# Tuning a minibinder for a NusG-like protein

The target is a NusG-like N-terminal domain-containing protein from unclassified Acidobacteriota.

Target sequence: MTSFHWYAVRLRPRFERSVAFYLDRLCIEHFLPLQRFSRQSIRGIRSIELPLFPGVVFCNCDAQMRRSVMTIPGVLAFINVIAEQDIADLRRIVEAGCPVQSWPYTSQGATMTIEKGPLRGVKCIRQTASGTPRFIFSIHMLHRSLALKINHVSGIPYTRPRSKAG

Starting binder sequence: MSEEDKIQEMLEIAVYFAYKFQEYGETLTKADLSEDEKKDLEKFKKYLEELKGTDAYEELMEDMEDLSDIYNVGSFYSLL

The predicted pose of the binder on its target:
Amino acid sequence: MTSFHWYAVRLRPRFERSVAFYLDRLCIEHFLPLQRFSRQSIRGIRSIELPLFPGVVFCNCDAQMRRSVMTIPGVLAFINVIAEQDIADLRRIVEAGCPVQSWPYTSQGATMTIEKGPLRGVKCIRQTASGTPRFIFSIHMLHRSLALKINHVSGIPYTRPRSKAG
Amino acid sequence: MSEEDKIQEMLEIAVYFAYKFQEYGETLTKADLSEDEKKDLEKFKKYLEELKGTDAYEELMEDMEDLSDIYNVGSFYSLL
């Protein structure tokens, strides 16, 4: 019986895009969360993409696929099985274009589900120690966290200055 | 290799180290780094020197400023 699970895969430094390319050729479902930055520059709109979790890619694998993944140059090890809810929530955060900040792993605080806005349904940790609430998305099995930049009442992501076209 | 490709690699190096400092605290030294990580630092320094005095250098500096809004890159500068 074939059992598929989402795994976090540890990579050599900066092998994220290369490994994602090989995973695509092997027809292995994967997720490489990227943060996009856009700004006006002298030569027009400058856009760059960088990994949200450097050195990590997520793969949906059975036992045989895990063997194939281990043959890809730059793959070091499978870290842990990741809950499908965490993958789905991370996809929501990325697809919404939610501004985030890299954050120290956080497991303490009031657990909540975002009730409004494009991140509705995402599970996070609310921290209020500094007076302004902070919303931390954590993938506990990966020992990683992101601070979500959202309005605590509406659940709408805070905006950097927006281009009218985007 | 284009200047844009060099900048992209440099940004990826900076982000990797910002993340590593976060994972291991803010007190890494060169002695704590793997051979791959040491090679990346040398690559960053090499490309930085090659880009000095060009428009690409200004693009890099603005990109690094954008990075600092999301990633804690301050400690990475101490390795350079």

All structures and outcomes here come from computational prediction, not from laboratory measurement.

## 1. Mutant D40M+E59D

Problem: Does D40M+E59D in the binder reduce predicted binding?

Solution: Yes, it reduces it. Met40 trades a salt bridge with target Arg14 for contact with target Pro13. Asp59 pairs with target Arg43 and Arg46 in place of Arg39. Neither substitution can be blamed alone. The starting design remains the baseline, which changes only when a mutant beats it.

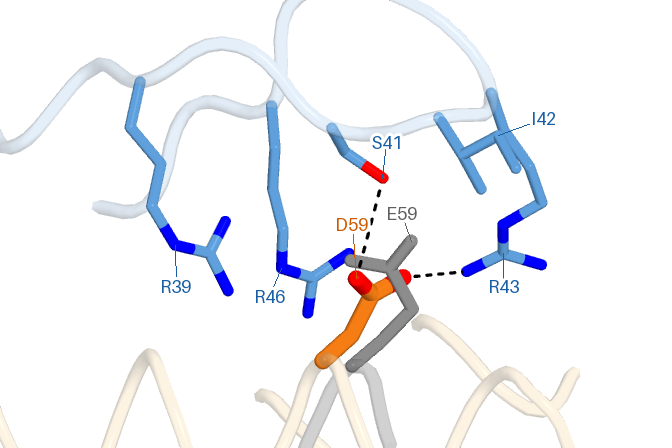
E59D beside target Arg39, Ser41, Arg43 and Arg46, with the old side chain gray, the new one orange and target residues blue. Dashes in these pictures mark polar contacts in a single prediction; only those that persist from model to model count as bonds in the text.

## 2. Mutant V15M+D63E

Problem: Is predicted binding better after V15M+D63E, or not?

Solution: It is far worse. Met15 adds contact with target Leu50 and Pro51, but Glu63 loses the aspartate's salt bridges to target Arg39 and Arg46 and only grazes the surface. That loss is a plausible cause, though this mutant cannot separate the substitutions.

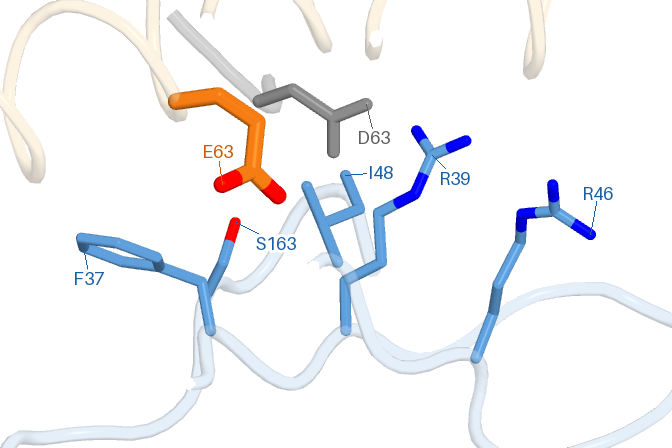
D63E near target Phe37, Arg39, Arg46 and Ile48.

## 3. Mutant E62D

Problem: Does E62D weaken or strengthen modelled binding?

Solution: Neither; it is steady. The shorter acid, in binder helix 3, still lies against target Arg39 and pairs with its charge, so length seems unimportant here.

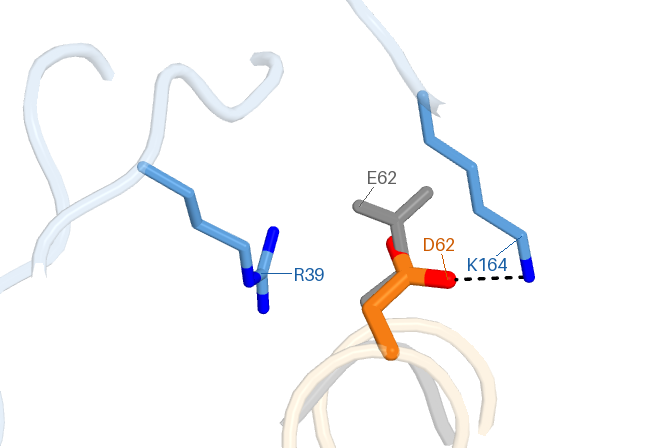
E62D with target Arg39 and Lys164.

## 4. Mutant L67E

Problem: Is L67E expected to reduce binding?

Solution: Yes. Glu67 stays against target Phe37 and Leu50 and adds salt bridges to target Arg39 and Arg160, while binder Glu59 loses its hold on Arg39. Placing a charge against hydrophobic side chains probably costs more than the new pairings return.

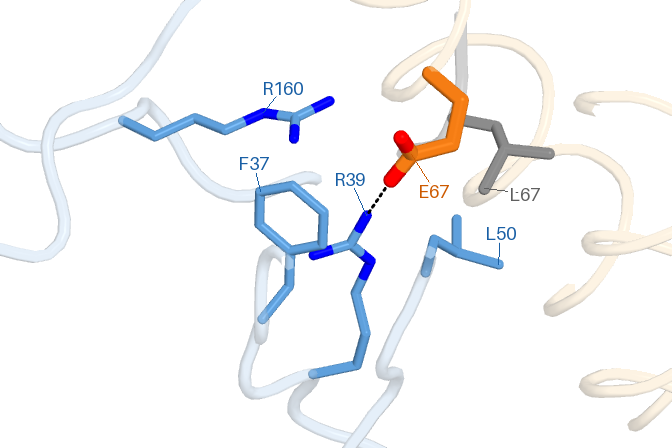
L67E among target Phe37, Arg39, Leu50 and Arg160.

## 5. Mutant Y19Q

Problem: Is computed binding better after Y19Q, or not?

Solution: Better, yes. Gln19, in helix 1, keeps contact with target Pro54 and Arg144, but gives up the tyrosine's contact with target Phe53 and its hydrogen bond to Arg144. Elsewhere, binder Glu12 gains a salt bridge to target Arg14, and binder Asp69 a backbone hydrogen bond to target Lys149. The slimmer side chain may let the binder settle more comfortably. Y19Q joins the baseline.

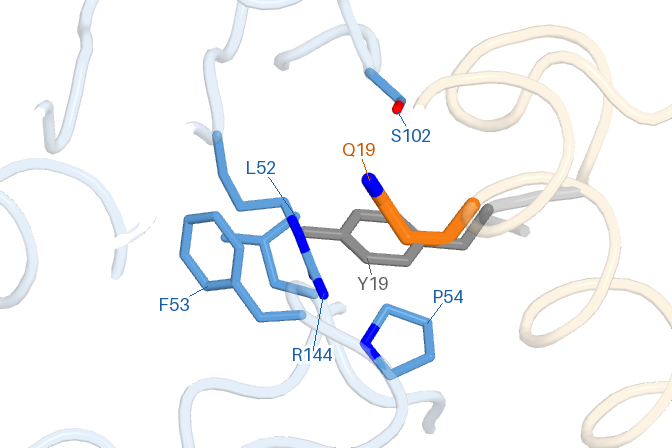
Y19Q beside target Phe53, Pro54, Ser102 and Arg144.

## 6. Mutant D63E

Problem: Does D63E alone weaken or strengthen predicted binding?

Solution: It weakens it greatly. Glu63 still reaches target Arg39 and Ile48, but loses both packing and charge pairing with target Arg46. Since the charge is unchanged, the site appears to need aspartate's shorter reach.

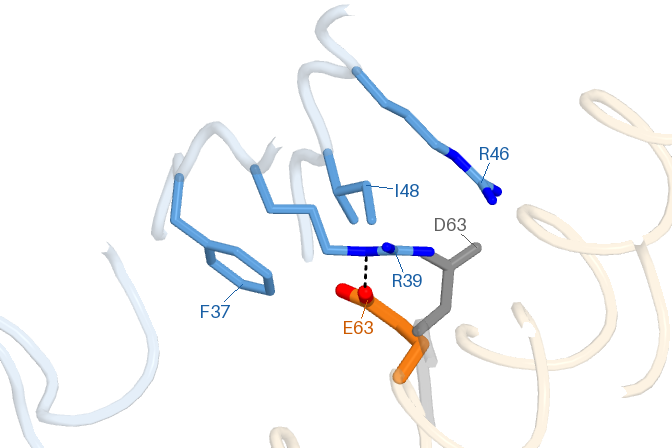
D63E with target Arg39, Arg46 and Ile48.

## 7. Mutant Y16W

Problem: Does Y16W reduce modelled binding?

Solution: No, binding holds. Binder Tyr16 rests on target Pro13, and the larger tryptophan also spreads over target Arg12, Pro54 and Gly55. Binder Glu59, Glu62 and Asp63 each lose some arginine contact, which may offset the gain.

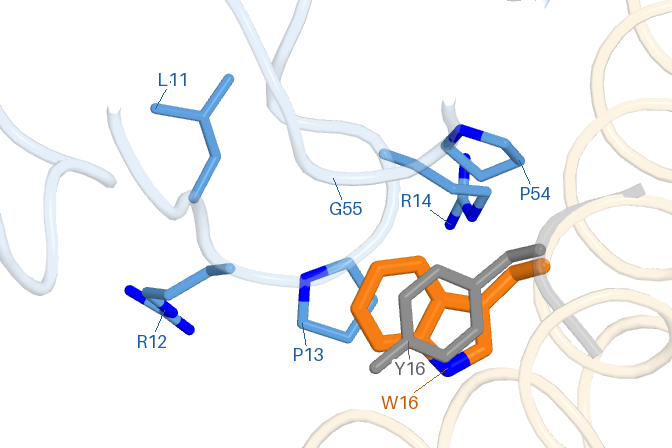
Y16W near target Arg12, Pro13, Pro54 and Gly55.

## 8. Mutant E23D+E62W

Problem: Is predicted binding better after E23D+E62W, or not?

Solution: Not better; essentially unchanged. Asp23 preserves the salt bridge to target Arg144. Trp62 cannot pair with the charge of target Arg39, but leans on that residue and reaches the target's tail, Lys164 to Gly166. The charge at binder position 62 seems dispensable.

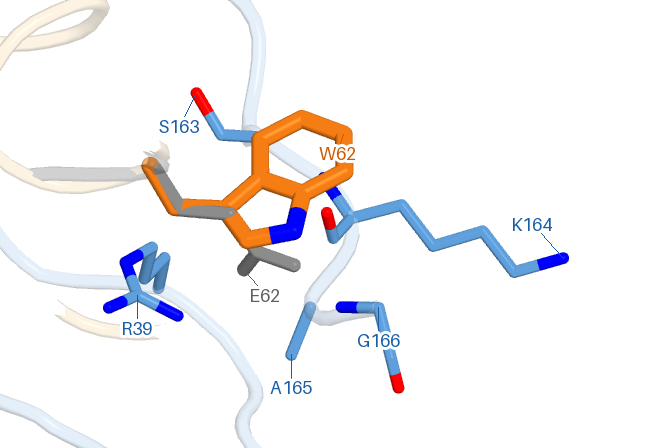
E62W beside target Arg39, Lys164, Ala165 and Gly166.

## 9. Mutant D40L+D63Q

Problem: Does D40L+D63Q weaken or strengthen computed binding?

Solution: It weakens it sharply. Leu40 lies against target Pro13 and Arg14 without the former salt bridge. Neutral Gln63 touches target Arg39 but forfeits the salt bridges to it and to target Arg46. The result for D63E alone casts suspicion on position 63, although Leu40 may contribute.

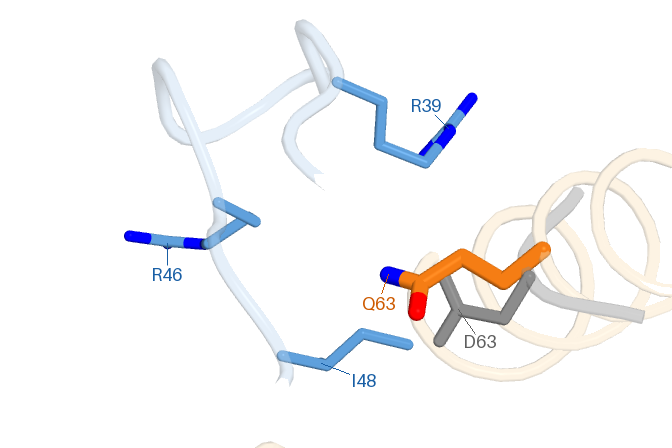
D63Q near target Arg39, Arg46 and Ile48.

## 10. Mutant D36E

Problem: Does D36E reduce predicted binding?

Solution: No, it holds. At this position in helix 2, either acid pairs with target Arg12 and touches target Pro13, suggesting room for the extra methylene.

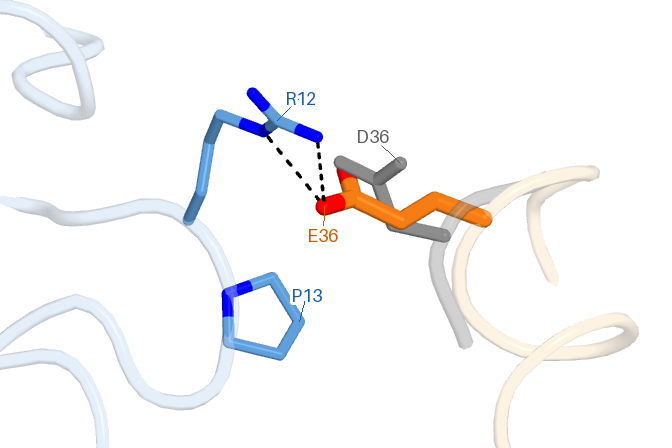
D36E with target Arg12 and Pro13.

## 11. Mutant Y16F

Problem: Is modelled binding better after Y16F, or not?

Solution: Not better; about the same. Phe16 keeps the ring against target Pro13 and also meets target Pro54. Aromatic rings stack well on prolines, and the tyrosine hydroxyl appears unnecessary.

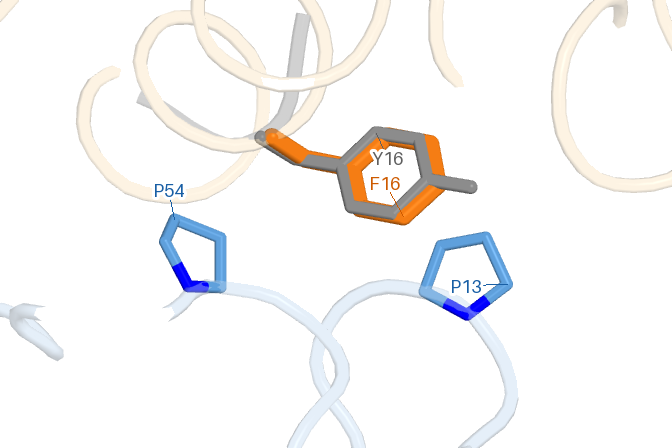
Y16F beside target Pro13 and Pro54.

## 12. Mutant E59D+I70E

Problem: Does E59D+I70E weaken or strengthen predicted binding?

Solution: Neither; it stays level. Asp59 adds a salt bridge to target Arg43. Glu70 pairs with target Lys149 and Arg160 but drops the isoleucine's contacts with target Gln35 and Val100. Binder Glu9 and Glu12 lose their salt bridges to target Arg14, so gains and losses may cancel.

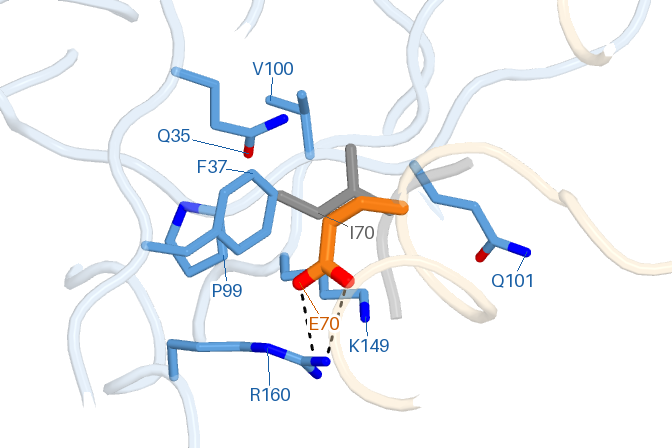
I70E among target Gln35, Phe37, Val100, Lys149 and Arg160.

## 13. Mutant E65H

Problem: Is E65H expected to reduce binding?

Solution: No, binding holds. Binder Glu65 only brushes target Gly166, and His65 finds no lasting partner, so there is probably little to lose.

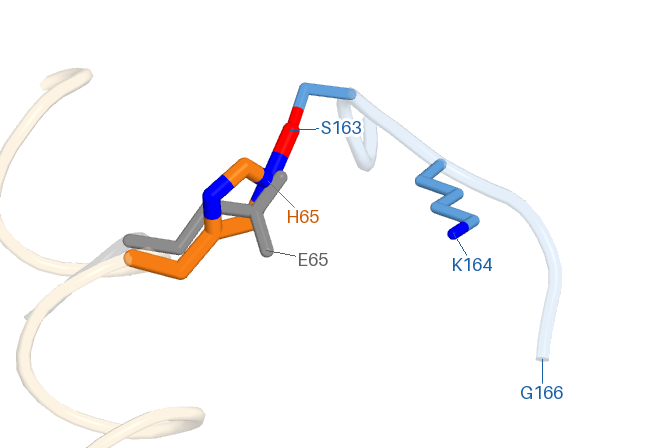
E65H near target Ser163, Lys164 and Gly166.

## 14. Mutant I70H

Problem: Is computed binding better after I70H, or not?

Solution: Yes, it is better. Like isoleucine, His70 sits against target Gln35 and Phe37 and forms a backbone hydrogen bond with target Ser102. It adds hydrogen bonds to target Gln35 and the Val100 backbone, plus contact with target Lys149. A ring that both packs and hydrogen-bonds seems to suit this partly polar patch. I70H joins Y19Q in the baseline.

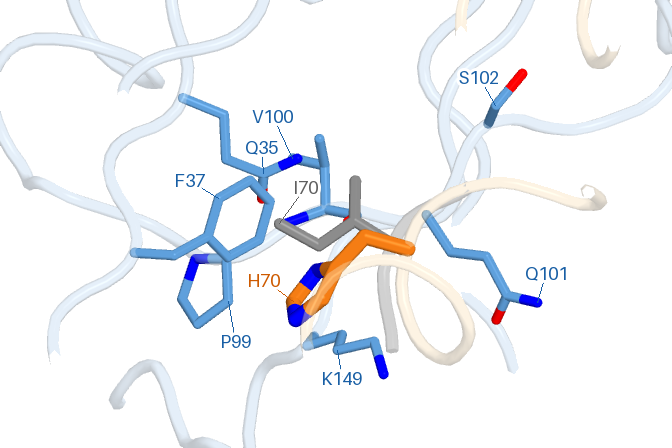
I70H among target Gln35, Phe37, Val100, Ser102 and Lys149.

## 15. Mutant D5E

Problem: Does D5E weaken or strengthen modelled binding?

Solution: Neither; it is steady. This position, early in binder helix 1, makes no persistent target contact with either acid.

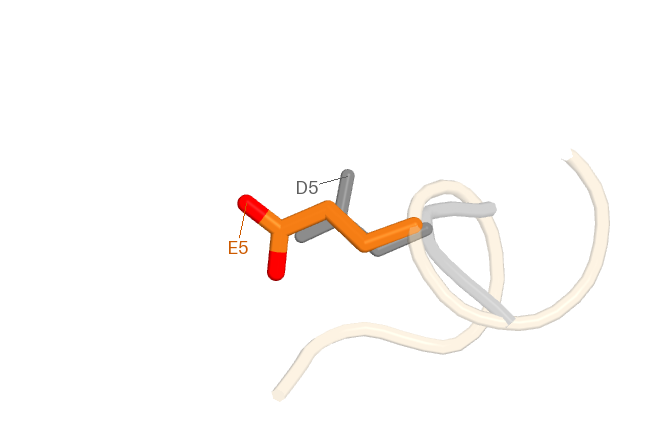
D5E, with no target residue close enough to draw.

## 16. Mutant D5E+D40A

Problem: Does D5E+D40A reduce predicted binding?

Solution: No, it increases it. Glu5 again has no steady partner and is neutral alone, which points to D40A. Ala40 gives up the salt bridge to target Arg14 and touches target Pro13, while binder Glu9 gains packing against Arg14. Methionine and leucine also reach Pro13 in mutants that fare worse, so small size may matter, though their accompanying substitutions cloud the comparison. Both D5E and D40A join the baseline.

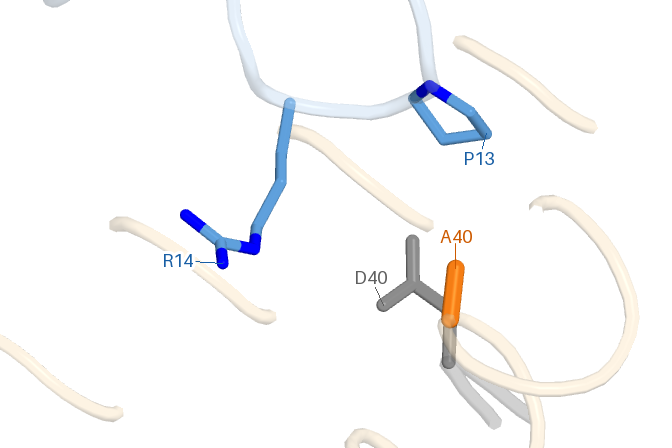
D40A beside target Pro13 and Arg14.

## 17. Mutant D55E

Problem: Is predicted binding better after D55E, or not?

Solution: Not better; about unchanged. Binder Asp55 hardly reaches target Arg43, whereas the longer Glu55 forms a salt bridge with it. The contacts do not explain why this brings no benefit, and the baseline stands.

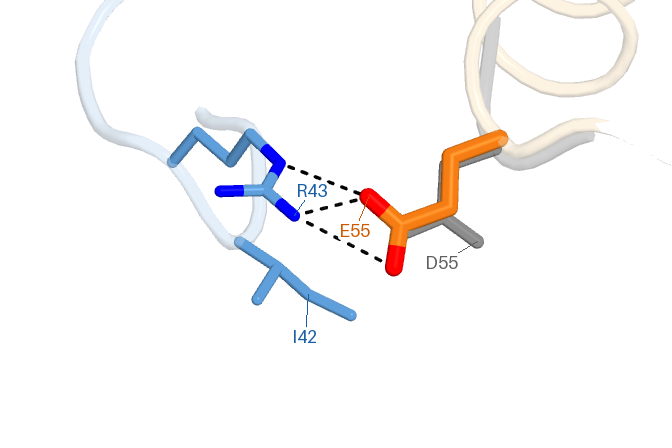
D55E near target Ile42 and Arg43.

## The best design

The best design carries D5E+Y19Q+D40A+I70H. It is predicted to bind far better than the starting design, and its interface is modelled with confidence.

Final binder sequence: MSEEEKIQEMLEIAVYFAQKFQEYGETLTKADLSEDEKKALEKFKKYLEELKGTDAYEELMEDMEDLSDHYNVGSFYSLL

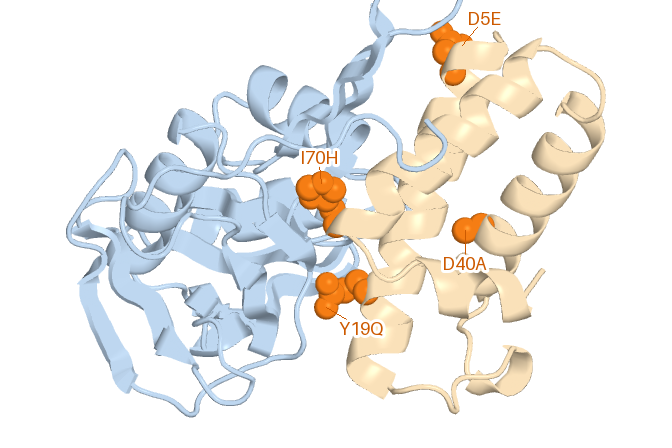
The final complex, with the target pale blue, the binder pale orange and side chains that differ from the start as orange spheres.

## What this target wants

The predictions favor an acidic binder facing the target's arginines, above all with aspartate at position 63 to engage target Arg39 and Arg46. Binder positions 23, 36 and 62 accept either acid, and 62 even tolerates tryptophan.

They also favor nonpolar packing by binder Leu67 on target Leu50, and an aromatic ring at 16 on target Pro13. Binder Leu11 and Val15 extend this packing, though neither is varied alone. The gains come with glutamine at 19 near target Pro54 and Arg144, histidine at 70 hydrogen-bonding to the target's Val100 backbone, and, most likely, a small alanine at 40.

The predictions argue against lengthening Asp63, even with its charge intact, and against an acid at 67. Extra salt bridges are a poor guide here: mutants that add them at binder positions 55, 59, 67 or 70 show no predicted improvement.